Side-chain replacements in a nanobody against a cupin domain protein

The target was a cupin domain-containing protein from Sphaerotilaceae, possibly one domain of a longer chain. Its site consisted mainly of β-strands, with a few adjoining loop residues.

Target sequence: MALPHARSGEVVDVQPLGARLASGKTAALFKSEDLELMRLVLPAGKALPPHRVPGEITIQCIEGALEVGVEDGSHVLRAGQLLYLRGGVTHGVRALQDCSALVTIALRKQPS

Starting nanobody, numbered sequentially along the chain: DVQLVESGGGLVQPGGSLRLSCAASGDTISNYAVGWYRQAPGKQRELVATIFTDGLKAYADSVKGRFTISRDNAKNTVYLQMNSLRPEDTAVYYCNAILEGKRGTSKRYWGQGTLVTVSS

Backbone model:
């Protein structure tokens, strides 16, 4: 069941899904002019292909573990760990354990 | 740097068992998250099991209840015990190590693989 996007002032629960992780789905939590937040849910072994976005991002592991691959190596994130990436960094993600993560994306405005 | 050598592959009948070893040299394996991956003919390489530095273990759904990952720090070796083997488990099995707890990026290290064939 997909969650509707949160509005300004609405509380979003991002606690570990726990027993519900197996049935959880990746979903956007909100998107505003400057920010997008989503919860990423991956079963062990699943990978997202490498991509890049122009804005800055953070990836915060909420439960389980995932690997974030970048050009010169990888980062292993366990629950409670967060990775920041500058705009334009190509990255891929692989779940090392059933996991959920909170991804925040800064949305750049074009200067003109 | 760590070097990894897999062994223990072979031919086994369905329902049988094998134990794979991933022997490490050049560094202490308990500093790494260690995973077993497999690649069957015509399929993509897939993660099968992981053991983390604190001893936590994780398994892909396809092998839960049949495979067990373990680590022997004295022998600097990670094992994959494979029970109740099925023809679908036929693959080349690779171990992989990546440092945990590092602030910067970590290199992934792979073994050369060991072939497991499950056939009558």
């Amino acid at each position: 069941m997909a969650l509707p996007h949160a509005r300004s002032g609405e509380v979003v629960d991002v606690q570990p899904l726990g027993a519900r992780l197996a049935s959880g789905k990746t979903a956007a939590l909100f998107k505003s002019e400057d920010l997008e937040l989503m919860r990423l849910v991956l079963p062990a072994g699943k990978a997202l292909p490498p991509h890049r976005v122009p804005g800055e991002i953070t990836i915060q592991c909420i439960e389980g573990a995932l690997e974030v691959g970048v050009e010169d190596g990888s980062h292993v994130l366990r629950a409670g760990q967060l990775l920041y990436l500058r705009g334009g960094v190509t990255h891929g993600v692989r779940a090392l354990q059933d996991c959920s993560a909170l991804v925040t994306i800064a949305l750049r405005k074009q200067p003109s | 740097d760590v070097q990894l050598v897999e062994s223990g592959g072979g031919l086994v009948q369905p329902g049988g068992s094998l134990r794979l070893s991933c022997a490490a040299s050049g560094d202490t394996i308990s500093n790494y998250a260690v995973g077993w991956y497999r690649q069957a003919p015509g399929k993509q390489r897939e993660l099968v099991a992981t053991i983390f530095t604190d001893g936590l273990k994780a398994y892909a759904d396809s092998v839960k209840g049949r495979f067990t990952i373990s680590r022997d720090n004295a022998k600097n070796t990670v094992y994959l015990q494979m029970n109740s083997l099925r023809p679908e488990d036929t693959a080349v099995y690779y171990c992989n190590a990546i440092l945990e707890g590092k602030r910067g990026t970590s290199k992934r290290y792979w073994g050369q693989g060991t072939l497991v064939t499950v056939s009558s």

The nanobody's CDR3 lay along the target from E67 to R78, while its CDR2 and framework met the region around R94, L96 and Q97. A script chose each replacement and applied it to the best design so far, called the parent. All structures and binding outcomes here were computed, and none was measured.

The F52W mutant ranked far below the parent for predicted binding. In CDR2, F52 had rested against the target's A65, R78, L96 and Q97. With tryptophan, the model found no reliable binding arrangement, suggesting that the larger double ring did not fit among these residues.

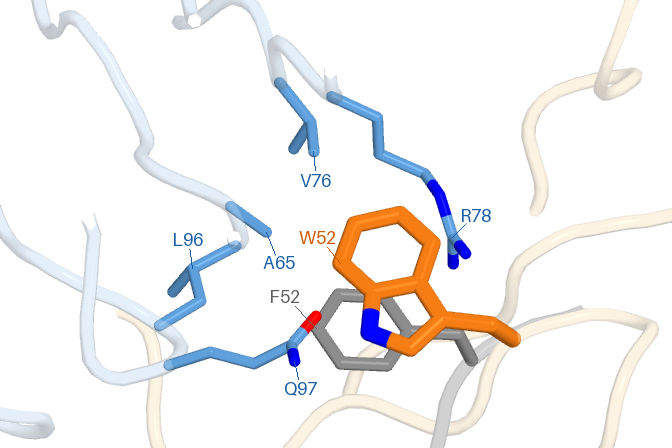
The F52W replacement near target A65, R78, L96 and Q97, with the old side chain in gray, the new one in orange and target residues in blue. Dashes in these pictures mark polar contacts in a single prediction; a bond that most other predictions lack is treated as absent in the text.

The R108G mutant would be expected to bind more weakly than the parent. This CDR3 arginine had formed a salt bridge with the target's E67, although it also sat near the like-charged R94. Glycine made no lasting contact. Nanobody I98 picked up target E67, and G104 gained a backbone hydrogen bond to target H75, but these apparently did not make up for the lost charge pair.

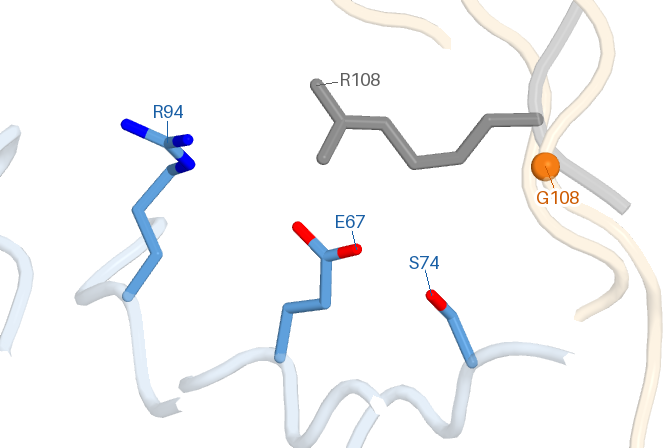
The R108G replacement beside target E67, S74 and R94.

S106T looked like neither a better nor a worse binder than the parent in the model. S106, in CDR3, shared a backbone-to-backbone hydrogen bond with the target's S74, and threonine kept it, with small contact shifts elsewhere. Such a bond uses main-chain atoms, which probably explains why an extra methyl group was tolerated.

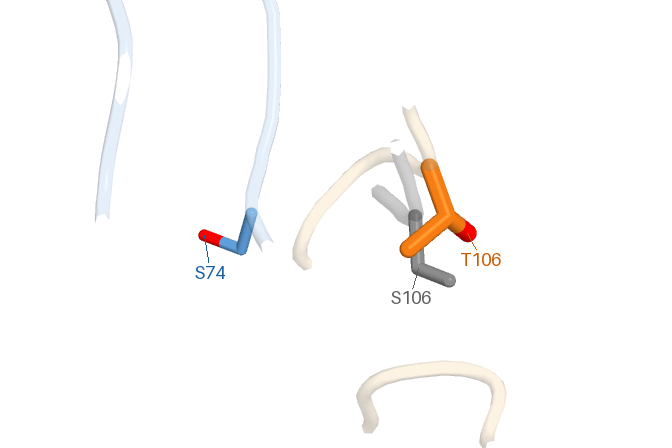
The S106T replacement beside target S74.

For I98Y, predicted binding was much weaker than for the parent. The CDR3 isoleucine had packed against the target's S74 and V76, and the tyrosine mutant could not be placed with confidence. A long aromatic side chain may have been too bulky for a spot so close to the target strand.

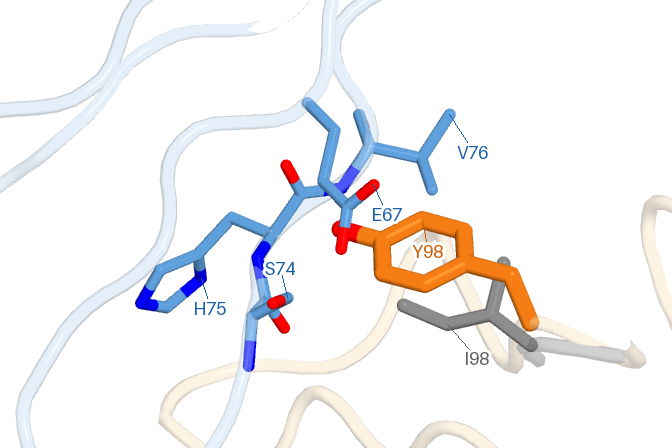
The I98Y replacement, overlaid on the parent's pose, with target E67, S74, H75 and V76.

The nanobody bearing S106P fell far short of the parent in the calculations. No dependable complex emerged. Unlike serine and threonine, proline has no backbone NH to donate and restricts the chain's shape, and either property could have disrupted the pairing with target S74.

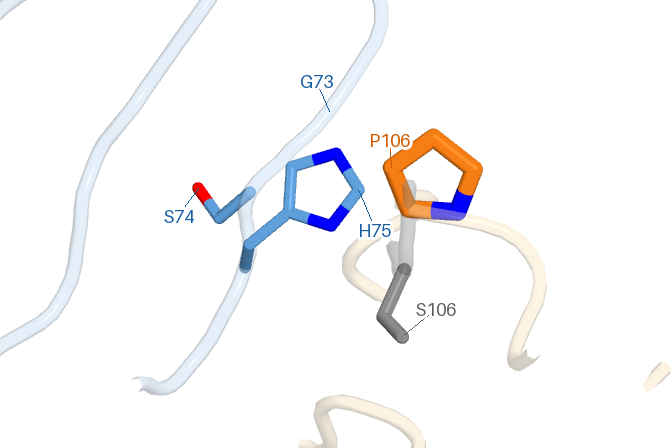
The S106P replacement near target G73, S74 and H75.

With R103Y, predicted recognition of the target was much poorer than in the parent. R103, in CDR3, had only grazed the target's H75, yet the mutant had no well-defined docked position. So slight a contact does not explain the loss, though an effect on loop shape is possible.

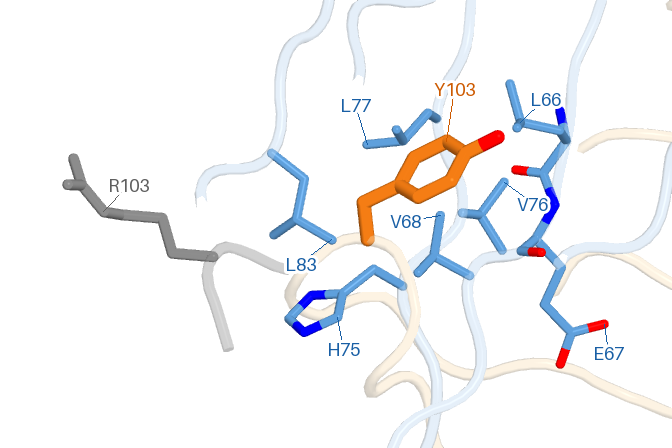
The R103Y replacement, overlaid on the parent's pose, with target residues including E67, H75, V76 and L77.

T105P ranked above the parent for predicted binding. Threonine at this CDR3 position had touched the target's G73 and H75, and proline kept both while adding D72. Its compact ring probably suited this stretch of the target and may have steadied the loop next to the S106 backbone bond. This mutant became the parent.

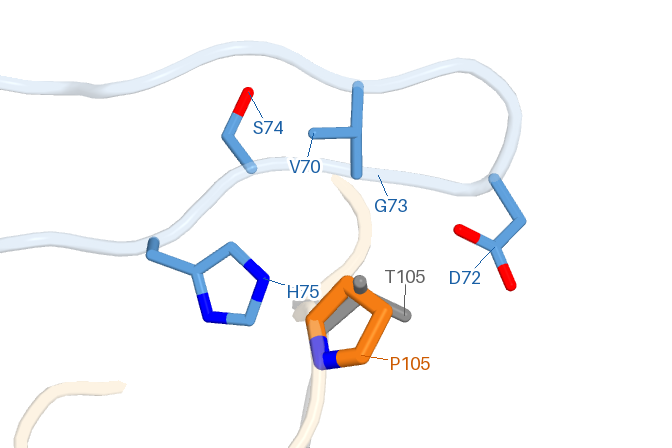
The T105P replacement near target D72, G73 and H75.

One would expect E100D to bind far more weakly than the new parent. There, E100 in CDR3 both lay against the target's V76 and formed a salt bridge with R78. Aspartate, one methylene shorter, kept the bridge but lost the V76 contact. Charge alone was apparently insufficient, and the reach of glutamate seemed to matter too.

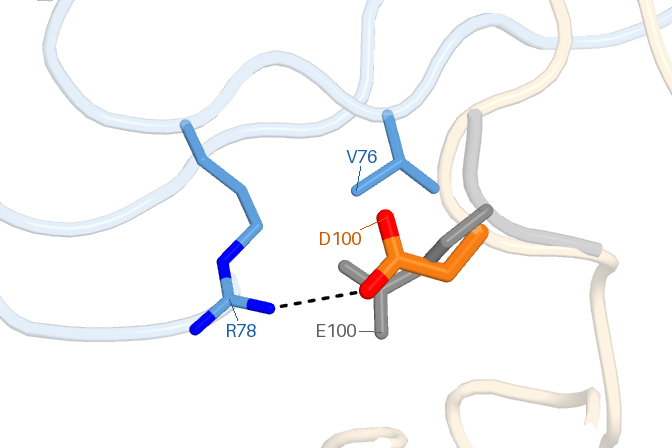
The E100D replacement beside target V76 and R78.

E100K looked like a much worse binder than the parent in the model. Lysine still touched target V76, but exchanged the R78 salt bridge for a hydrogen bond to target Q81. Nanobody I98 also lost target S74, and P105 lost D72 and G73. A positive charge near R78 likely unsettled the loop, so length without the acid was insufficient as well.

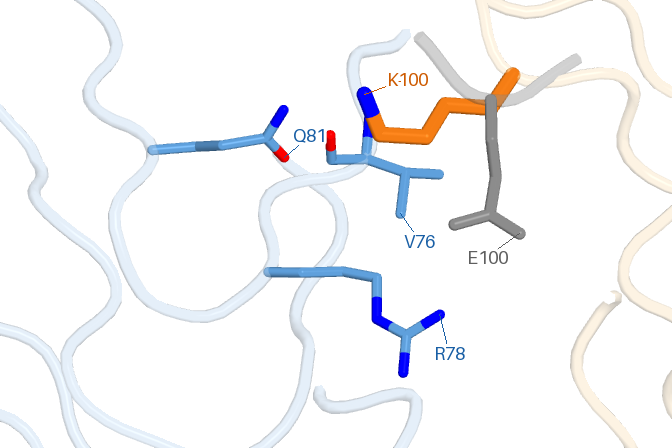
The E100K replacement near target V76, R78 and Q81.

For P105I, computed binding was far weaker than for the parent. Isoleucine kept the target's G73 but traded D72 and H75 for V70 and S74. Nanobody I98 lost target S74, and a few new contacts appeared elsewhere. Since both threonine and proline had reached H75, the larger, greasier side chain may have pushed the loop into a less favorable position.

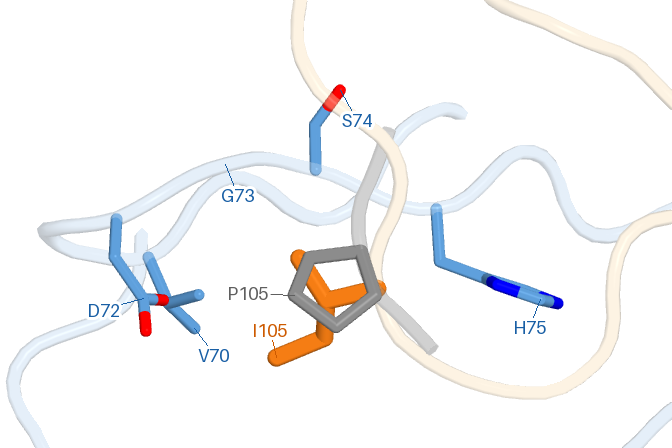
The P105I replacement near target V70, D72, G73, S74 and H75.

The nanobody bearing G101K was predicted to perform much like the parent. Neither glycine nor lysine at this CDR3 position held a contact with the target, so the added charge presumably faced solvent. Nanobody I98 gained target E67 and P105 gained V70, without a clear benefit, and glycine was retained.

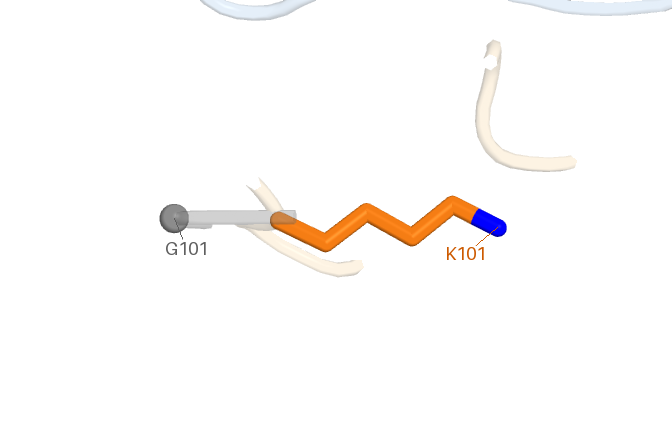
The G101K replacement, with no target residue close enough to be drawn.

With E100R, predicted recognition was far poorer than in the parent. Glutamate's contacts with target V76 and R78 gave way to a complex that could not be modelled reliably. As with lysine, the likely cause was a positive side chain facing R78 where an acid had paired with it.

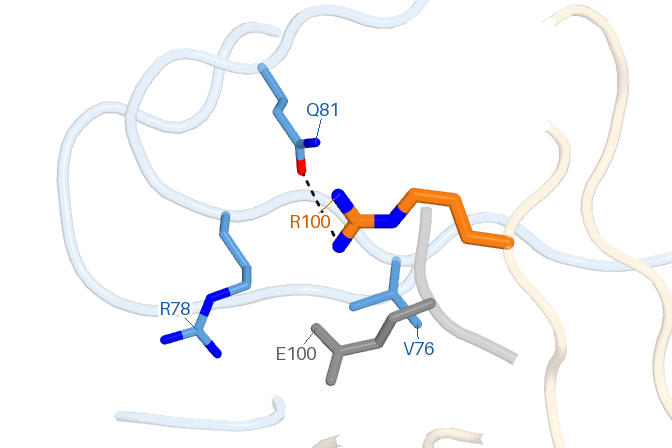
The E100R replacement near target V76, R78 and Q81.

F52L ranked higher than the parent for predicted binding. Leucine gave up the target's A65 but kept R78, L96 and Q97. Nearby, nanobody T50 now packed against target L96 and hydrogen-bonded to its backbone, and framework L47 reached target R94, while a salt bridge from nanobody K64 to target D98 was lost. Taken with the tryptophan result, this suggested that a smaller hydrophobic residue let CDR2 settle closer. The mutant became the parent, carrying both T105P and F52L.

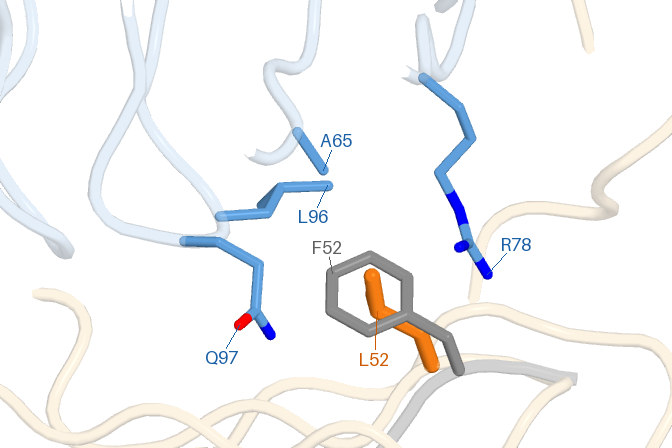
The F52L replacement near target A65, R78, L96 and Q97.

I98L would be expected to bind more weakly than this parent. Leucine touched the same target residues as isoleucine now did, namely E67, S74 and V76. However, nanobody R108 lost the hydrogen bonds it had by then formed to target S74 and the G73 backbone, along with its packing on S74. Given the tyrosine result too, isoleucine's compact, β-branched shape may have fitted best while leaving room for R108.

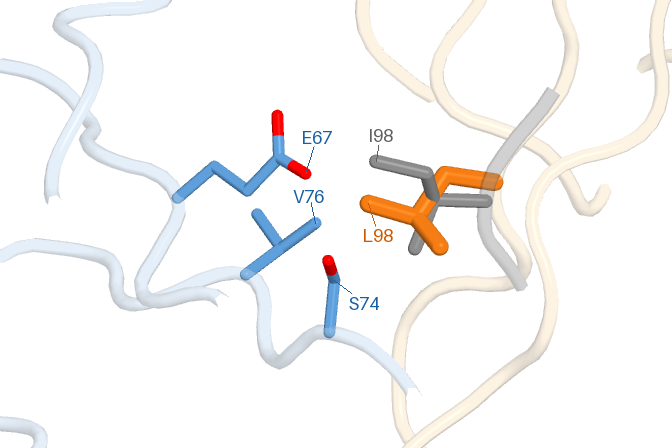
The I98L replacement near target E67, S74 and V76.

A33V looked about as good a binder as the parent in the model. In CDR1, alanine had only brushed the target's V76, whereas valine packed against it. Meanwhile, nanobody L52 lost target L96, so one hydrophobic contact may have offset the other. Alanine stayed.

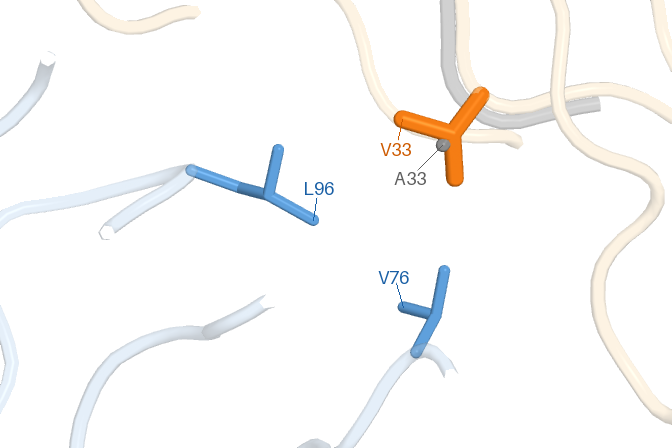
The A33V replacement near target V76 and L96.

For A58G, predicted binding was roughly equivalent to the parent's. Removing this CDR2 methyl group reduced packing on the target's Q97 to a faint touch of L96 and Q97. Nanobody L56 gained a backbone hydrogen bond to Q97, and K64 regained target D98, but L52 lost L96 and R108 lost its bond to G73. These shifts seemed to cancel, and the replacement was not kept.

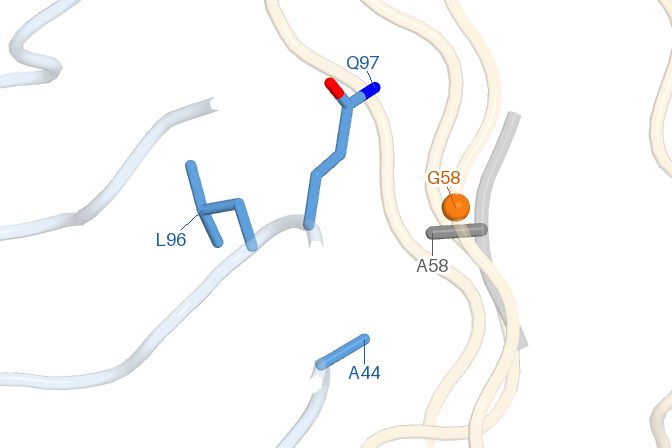
The A58G replacement near target A44, L96 and Q97.

The nanobody bearing S106G underperformed the parent in the calculations. The backbone bond with target S74 survived, but nanobody R108 lost its hydrogen bond to the target's G73 backbone. Glycine may have left the loop too flexible, whereas serine and threonine supported the pairing without proline's constraints.

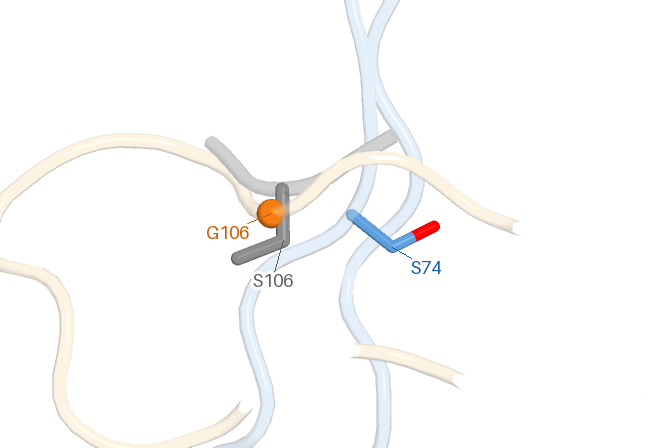
The S106G replacement beside target S74.

The best design overall carried T105P and F52L, and ranked far above the starting nanobody for predicted binding, with a confidently modelled interface.

Final sequence: DVQLVESGGGLVQPGGSLRLSCAASGDTISNYAVGWYRQAPGKQRELVATILTDGLKAYADSVKGRFTISRDNAKNTVYLQMNSLRPEDTAVYYCNAILEGKRGPSKRYWGQGTLVTVSS

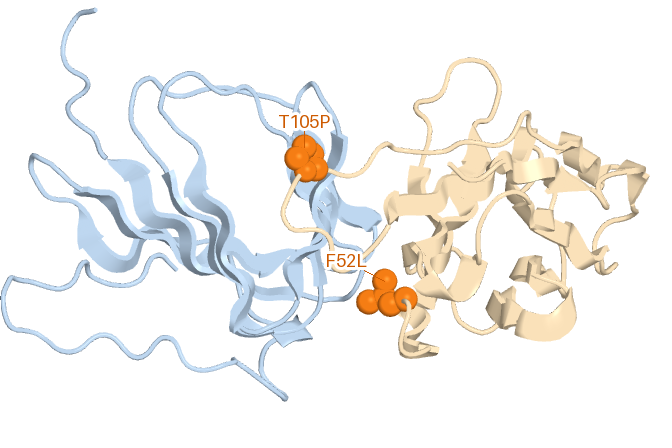
The final complex, with the target in pale blue, the nanobody in pale orange and the side chains that differ from the start as orange spheres.

Against this target, the predictions favor a CDR3 held along the strand by charge pairs and a backbone bond. They favor glutamate at nanobody position 100, long enough to cover target V76 while pairing with R78, and arginine at 108 to meet target E67. Between them, isoleucine suits 98, proline suits 105 against target D72, G73 and H75, and serine or threonine suits 106 opposite target S74. In CDR2, they favor leucine at 52 against target R78, L96 and Q97. Nanobody Y37, L47, T50 and D54 also contribute modelled contacts, though none was varied.

The predictions argue against tryptophan at 52, tyrosine at 98 or 103, leucine at 98, a shorter acid or a positive charge at 100, isoleucine at 105, proline or glycine at 106, and glycine at 108. Positions 33, 58 and 101 each tolerated the replacement tried, with no predicted gain.